# A minibinder against Type II secretion system protein E

The binder covered a mostly helical surface of Type II secretion system protein E from Lactobacillaceae, where exposed methionines and a valine lay beside polar residues and several aspartates. The structures described here were computed, and every binding outcome was judged from those models rather than measured.

Target sequence, possibly a single domain: MMISKAIDSKAIEYLKKFIIVPDVNRKLTEDEWFDLQDQVMDLCTQHVMNQDSDANYLNDIADKLNLYY

Starting binder, 90 residues: PIYRIDVFLGSERDAELARRKLARMVKYAGVKILRLEVLPYPPLSPEEGGAAVILVLEDPSEELLDIIVNFVQMLKGFRYVIVRGEGEAQ

This is the structural model for those sequences.
């Protein structure tokens, strides 16, 4: 599954502020996809618990990634 | 004190996703989870159909409760949330 099929370029650039995002046009292995989802969920949790204003946006990104596996 | 948080959502899928997110949040906070499960039921009416996440916590801070209540309102399929103290005469 390719990242660019799950989320748009704005979301990709936003995630890059916090984590290393693999090549978005490369088909990821199942393990790589799971690892990405886990990193984004952890990031979302951190921002929720700190009451950051972007928590809802990160939650939406996480939900979009979860639709594909 | 023991608090029970019931989050009602539009489907079992939405509730299972919510359960996973709440589990991460509470584990991040280090608070003991006494109960965390998805129950597939509309309690009283057709418009309340779907599923609920039942979360029971031992000694959560007021801050954690506020964070949870604010966050669940952003969840896909969210309908409503009820927070109750258990064992309080209230």

On binder helix 1, K21 and R24 both packed against target M41. K21 also hydrogen-bonded to target N59 and formed a salt bridge with D63, while R24 paired with D38 and D42. Binder M25 rested on target V48 and M49, and binder Y28 on T45, Q46 and M49. From helix 2, L64 met target M49, I67 covered V48, M49 and Q51, F71 lay on V48 and N59, and M74 reached N56.

All replacements were made in the binder. Each variant was built from and compared with the template, meaning the best design up to that point.

## The strand and the patch around target V48

As a variant of the template, L39E was predicted to be about equally effective, and it was not kept. Neither leucine nor glutamate at this strand 2 position made steady contact with the target.

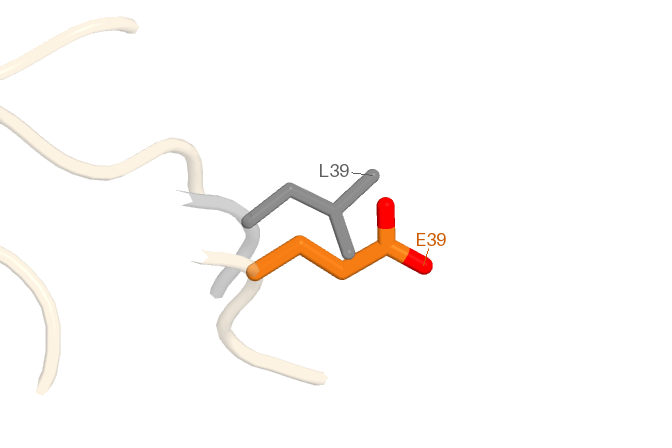
L39E, with no target residue near enough to draw; close-ups show old side chains in gray, new ones in orange and target residues in blue. The close-ups each come from a single predicted structure, whose polar contacts are dashed; a bond that most other predictions lack is treated as absent in the text.

Predicted affinity after M25A and L64I stood below that of the template. Alanine kept the contact with target M49 but lost V48, and isoleucine only grazed M49. Binder F71 also left target N59, although the backbone of M74 gained a hydrogen bond to it and binder L17 reached target N66. Thinner hydrophobic packing may explain the decline.

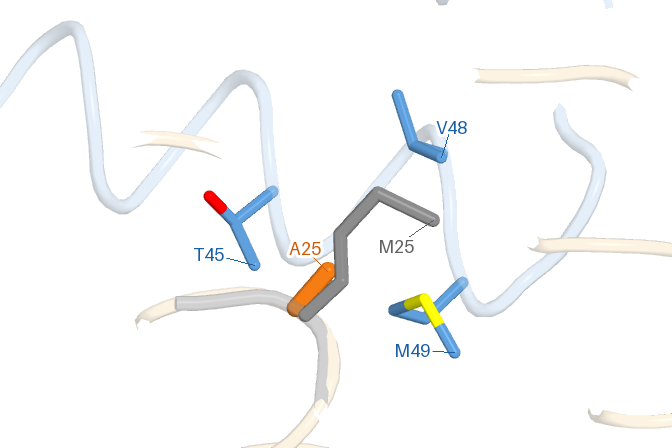
M25A beside target T45, V48 and M49.

Owing to M25H and Y28W, the modelled complex weakened greatly. The binder could not be placed reliably, so the new contacts were unknown. A polar histidine facing target V48 and M49, or a bulkier ring over T45 and Q46, may have fitted poorly.

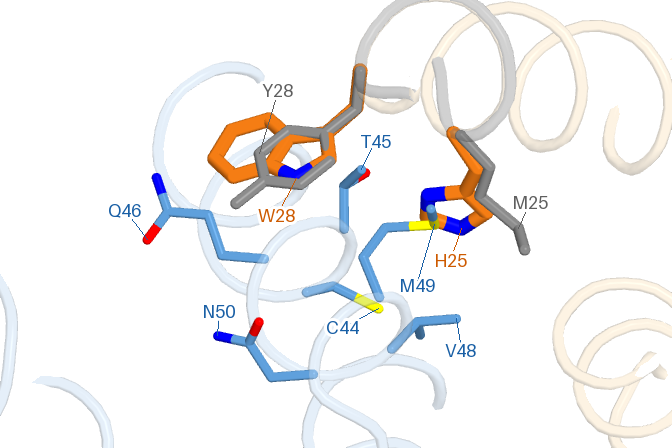
M25H and Y28W laid onto the earlier pose, near target T45, Q46, V48 and M49.

The pair M25V and F71Y tended to improve predicted binding, and this variant became the template. Valine only brushed target T45, V48 and M49. Tyrosine preserved the ring's packing on V48 and N59, reached C44 and added a hydrogen bond to N59. A hydroxyl suits a neighbouring amide, though this comparison could not divide the credit between the replacements.

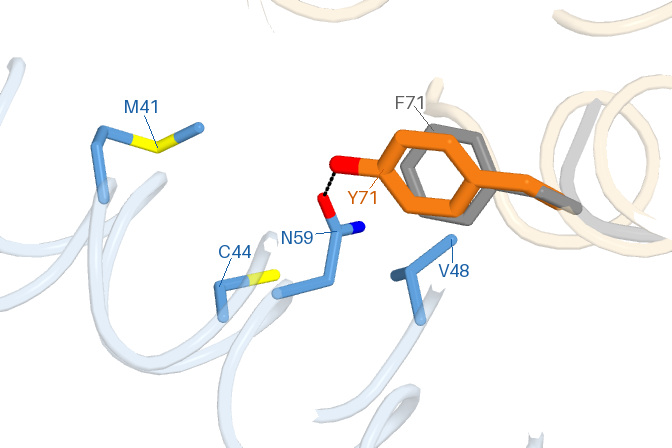
F71Y among target M41, C44, V48 and N59.

## Helix 1, the acidic edge and target M49

The models suggested that K21F with R24L weakened binding severely. No dependable binding arrangement emerged. Both positive side chains facing target D38, D42 and D63 had become hydrocarbons, which can cover M41 but cannot form salt bridges.

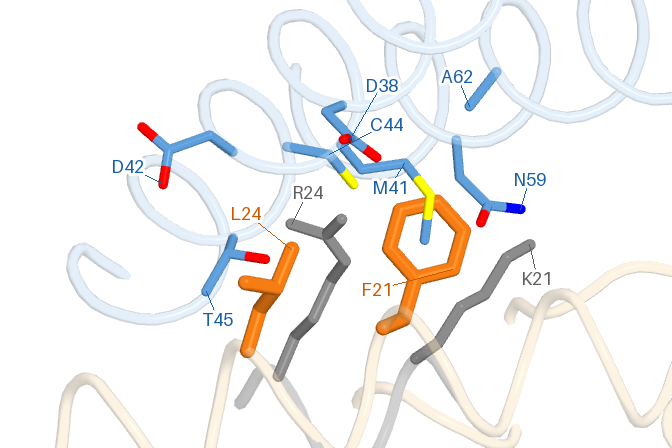
K21F and R24L near target D38, M41, D42 and N59.

V26A gave a stronger predicted binder and was carried into the template. Neither side chain touched the target steadily, so contacts did not explain the gain. Alanine favors helices more than valine does, which might have helped helix 1.

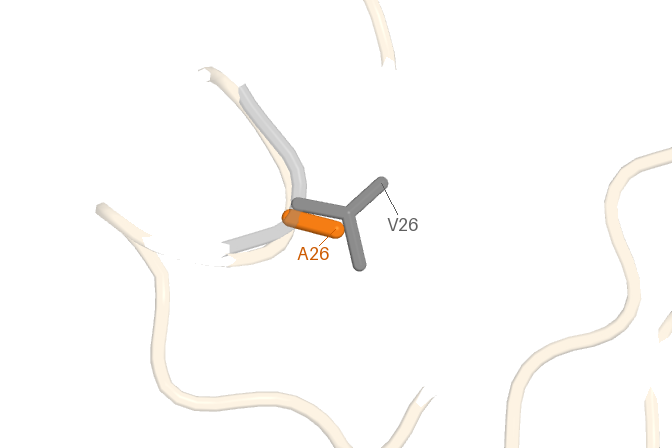
V26A, with no target residue close enough to draw.

Computed affinity after Y28F and A29R fell far below the template's. Phenylalanine retained the tyrosine's contacts with target T45, Q46 and M49, and arginine packed against M49, which alanine had only skimmed. Binder V25 gained packing on M49 while L64 lost it. The long, charged arginine may have disturbed this patch, but the missing hydroxyl could also have mattered.

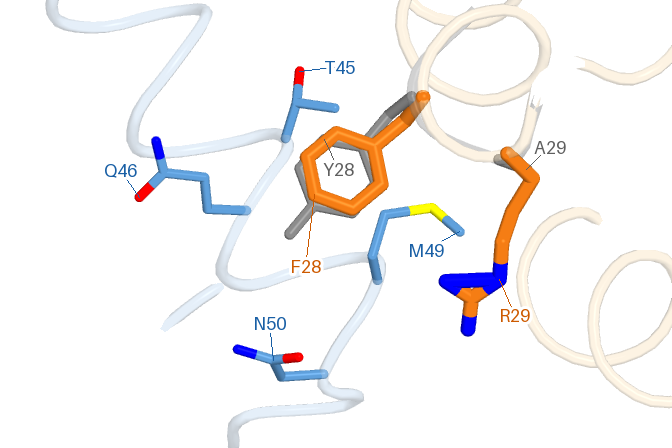
Y28F and A29R beside target T45, Q46, M49 and N50.

With K21E and L64R, the predicted complex weakened sharply. Its geometry was too uncertain to assign contacts. Glutamate would bring negative charge toward target D63, and arginine would put a charge where leucine had packed on M49, so either could have been responsible.

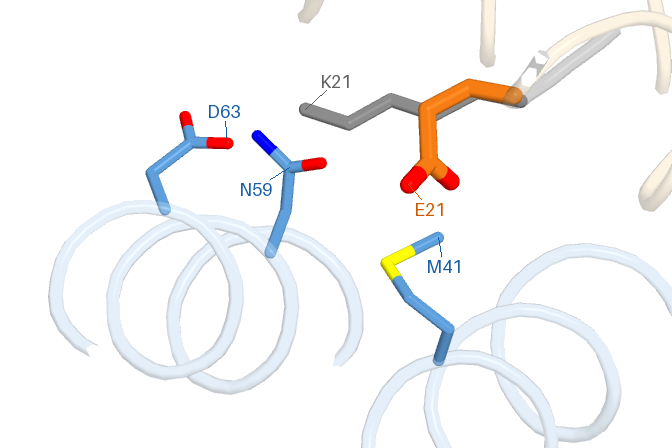
K21E laid onto the earlier pose, near target M41, N59 and D63.

Combining A29F with L64R tended to make modelled binding much worse. Again the binder found no convincing placement. Both replacements enlarged side chains next to target M49, so crowding was plausible, as was a cost from the arginine's charge.

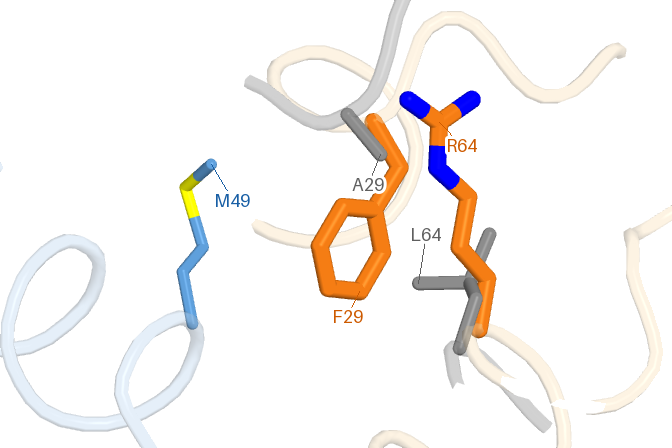
A29F and L64R around target M49.

The computed expectation was that R24V with A29G greatly weakened binding. Valine packed on target M41 and T45 but gave up the salt bridges to D38 and D42. Glycine, like alanine, hardly met M49, and binder L64 lost its packing there. The missing charge and a more flexible helix may both have contributed.

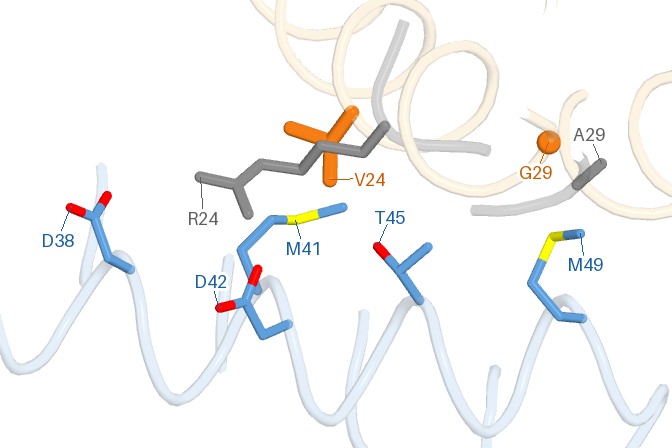
R24V and A29G near target D38, M41, D42, T45 and M49.

The variant carrying R24A and Y28F was a far weaker predicted binder than the template. Alanine touched only target T45, abandoning M41 and both aspartates, and binder Y71 lost its packing on N59. Since F28 kept the same partners as tyrosine, the lost salt bridges seemed the likelier cause.

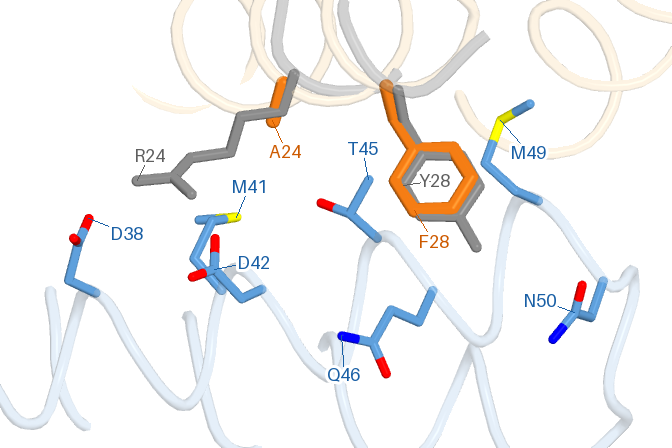
R24A and Y28F along target D38, M41, D42, T45, Q46 and M49.

Modelled affinity after R24M and E63V stood below that of the template. Methionine lay against target M41 and D42, mimicking the arginine's long stem without its charge. On helix 2, binder E63 had hydrogen-bonded to target Q51, whereas valine made no lasting contact. Each replacement removed a polar interaction, and their costs could not be separated.

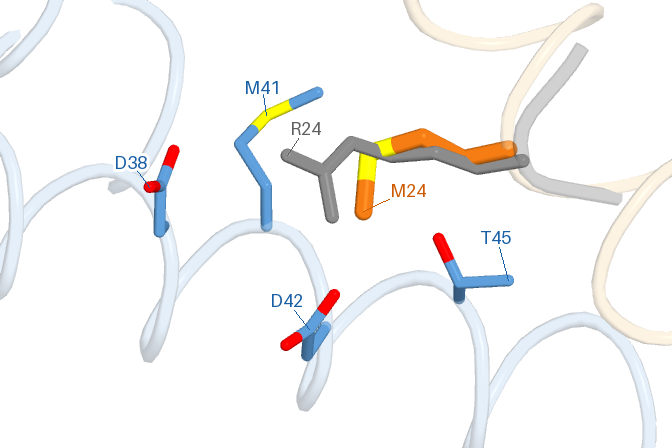
R24M beside target D38, M41, D42 and T45.

## Around target N59 and beyond the contact face

Owing to Y71F alone, the computed complex weakened greatly. Phenylalanine stayed on target V48 but lost both the packing and the hydrogen bond with N59. A new bond from the binder's M74 backbone to N59 evidently did not compensate. This reversal isolated the tyrosine hydroxyl and suggested that it had contributed to the earlier gain from M25V and F71Y.

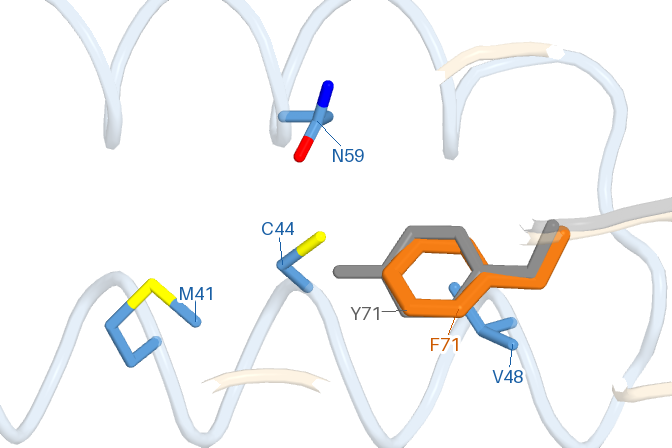
Y71F among target M41, C44, V48 and N59.

R24S together with Y71F tended to worsen predicted binding by a wide margin. Serine hydrogen-bonded to target T45 in place of the arginine's salt bridges and M41 packing. This time F71 packed on both V48 and N59, though it could not supply the hydrogen bond. Y71F had been very costly by itself, so the serine's share was unclear.

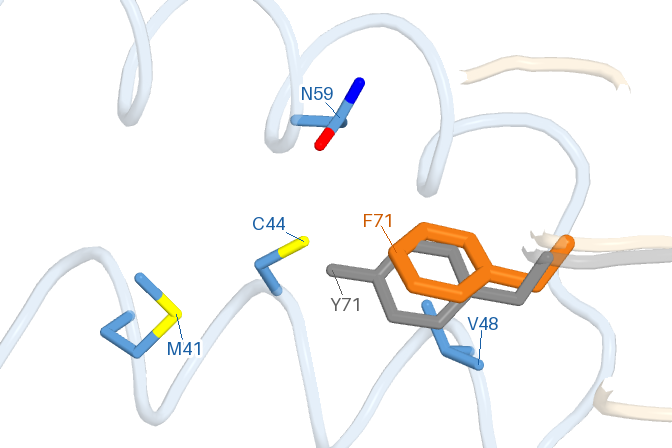
Y71F near target M41, C44, V48 and N59.

The prediction was that D14S with K21M left binding much weaker. Position 14 had no stable target contact in either form. Methionine packed on target M41, C44 and T45 but lacked the lysine's bonds to N59 and D63. Binder R20 and V25 gained packing on target M41 and M49 respectively, which apparently did not make up for those bonds.

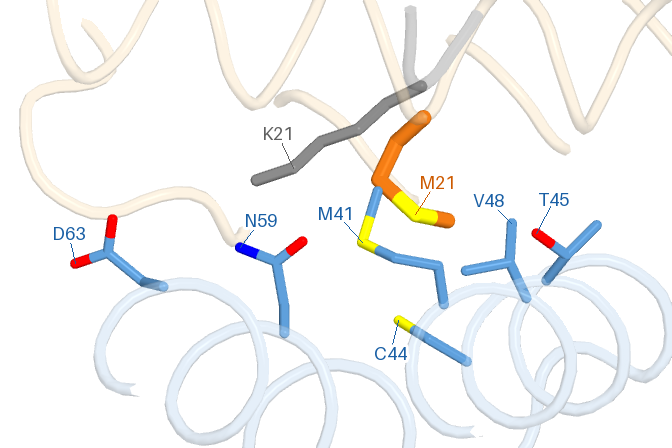
K21M among target M41, C44, T45, N59 and D63.

Replacing both K21P and R24I produced a far weaker predicted binder. The models settled on no trustworthy complex. The charges facing the target's aspartates were gone, and proline may also have distorted helix 1.

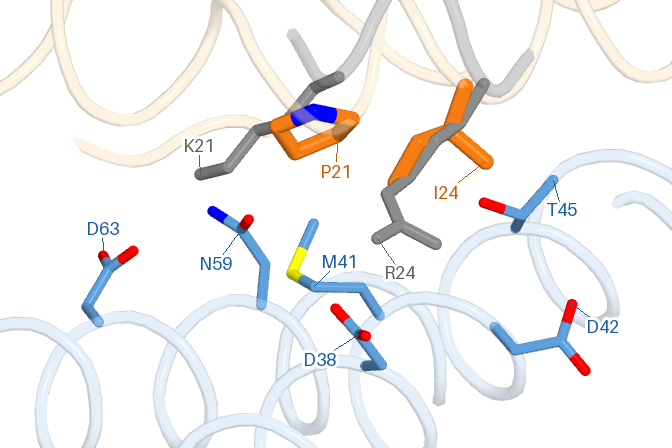
K21P and R24I near target D38, M41, D42, N59 and D63.

Predicted affinity after K21M alone stood below the template's. Methionine again traded the bonds to target N59 and D63 for packing on C44 and T45, while staying on M41. Binder R13 took up a salt bridge and a backbone hydrogen bond with target D63 and packed on target L67. That partial substitute may explain why the loss was smaller than with D14S present.

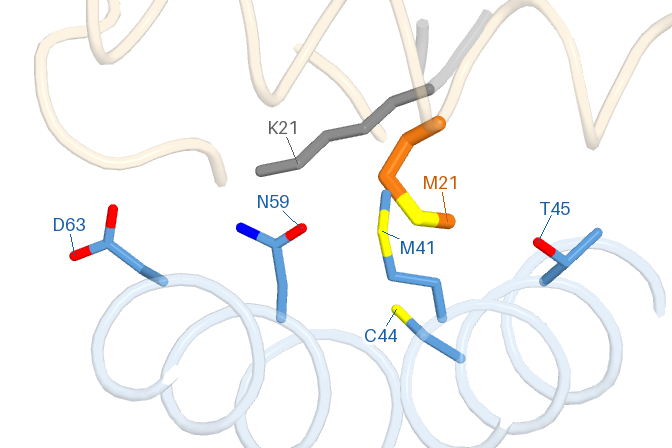
K21M beside target M41, C44, T45, N59 and D63.

With P1S and A23L, the modelled complex strengthened, and the variant became the template. Neither the terminal loop position nor position 23 on helix 1 held a steady target contact before or after. The contacts therefore offered no explanation, and neither replacement could be credited individually.

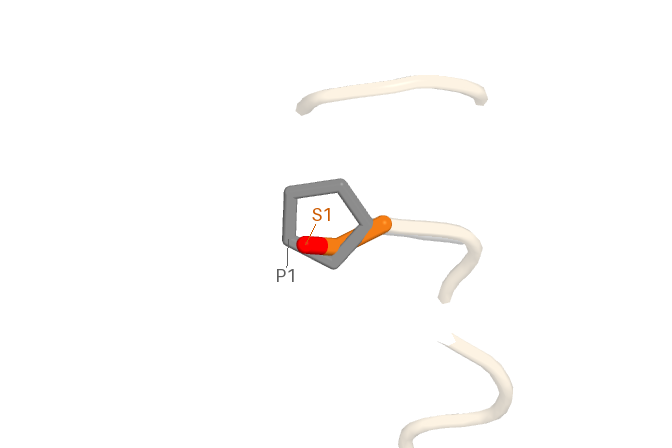
P1S, with no target residue within drawing range.

## The interface as a whole

The best design carried P1S, A23L, M25V, V26A and F71Y. It was predicted to bind far better than the start, with a confidently modelled interface.

Final binder: SIYRIDVFLGSERDAELARRKLLRVAKYAGVKILRLEVLPYPPLSPEEGGAAVILVLEDPSEELLDIIVNYVQMLKGFRYVIVRGEGEAQ

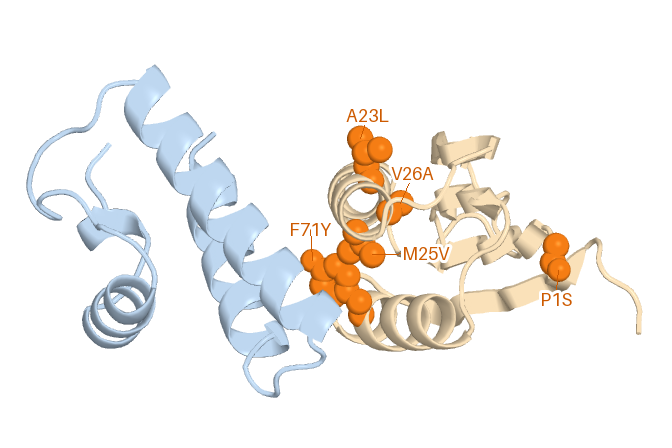
The final complex, with the target in pale blue, the binder in pale orange and side chains that differ from the start as orange spheres.

The predictions favored long, positive side chains at binder positions 21 and 24, able to cross target M41 and reach its acidic neighbours: K21 to D63, with a hydrogen bond to N59, and R24 to D38 and D42. Every variant that removed either charge fared worse, although only K21 was replaced alone. At position 71 they favored tyrosine, with its ring on target V48 and its hydroxyl available to N59.

The remaining interface rested on binder Y28, L64 and I67 around target M49, and on M74 against target N56. I67 and M74 were never varied. The models favored keeping an aromatic ring at 28, leucine at 64 and alanine at 29, while valine was accommodated at 25. They disfavored hydrophobic or acidic substitutes for the two positive residues, loss of the Y71 hydroxyl and, on the evidence of paired replacements only, added bulk or charge around target M49.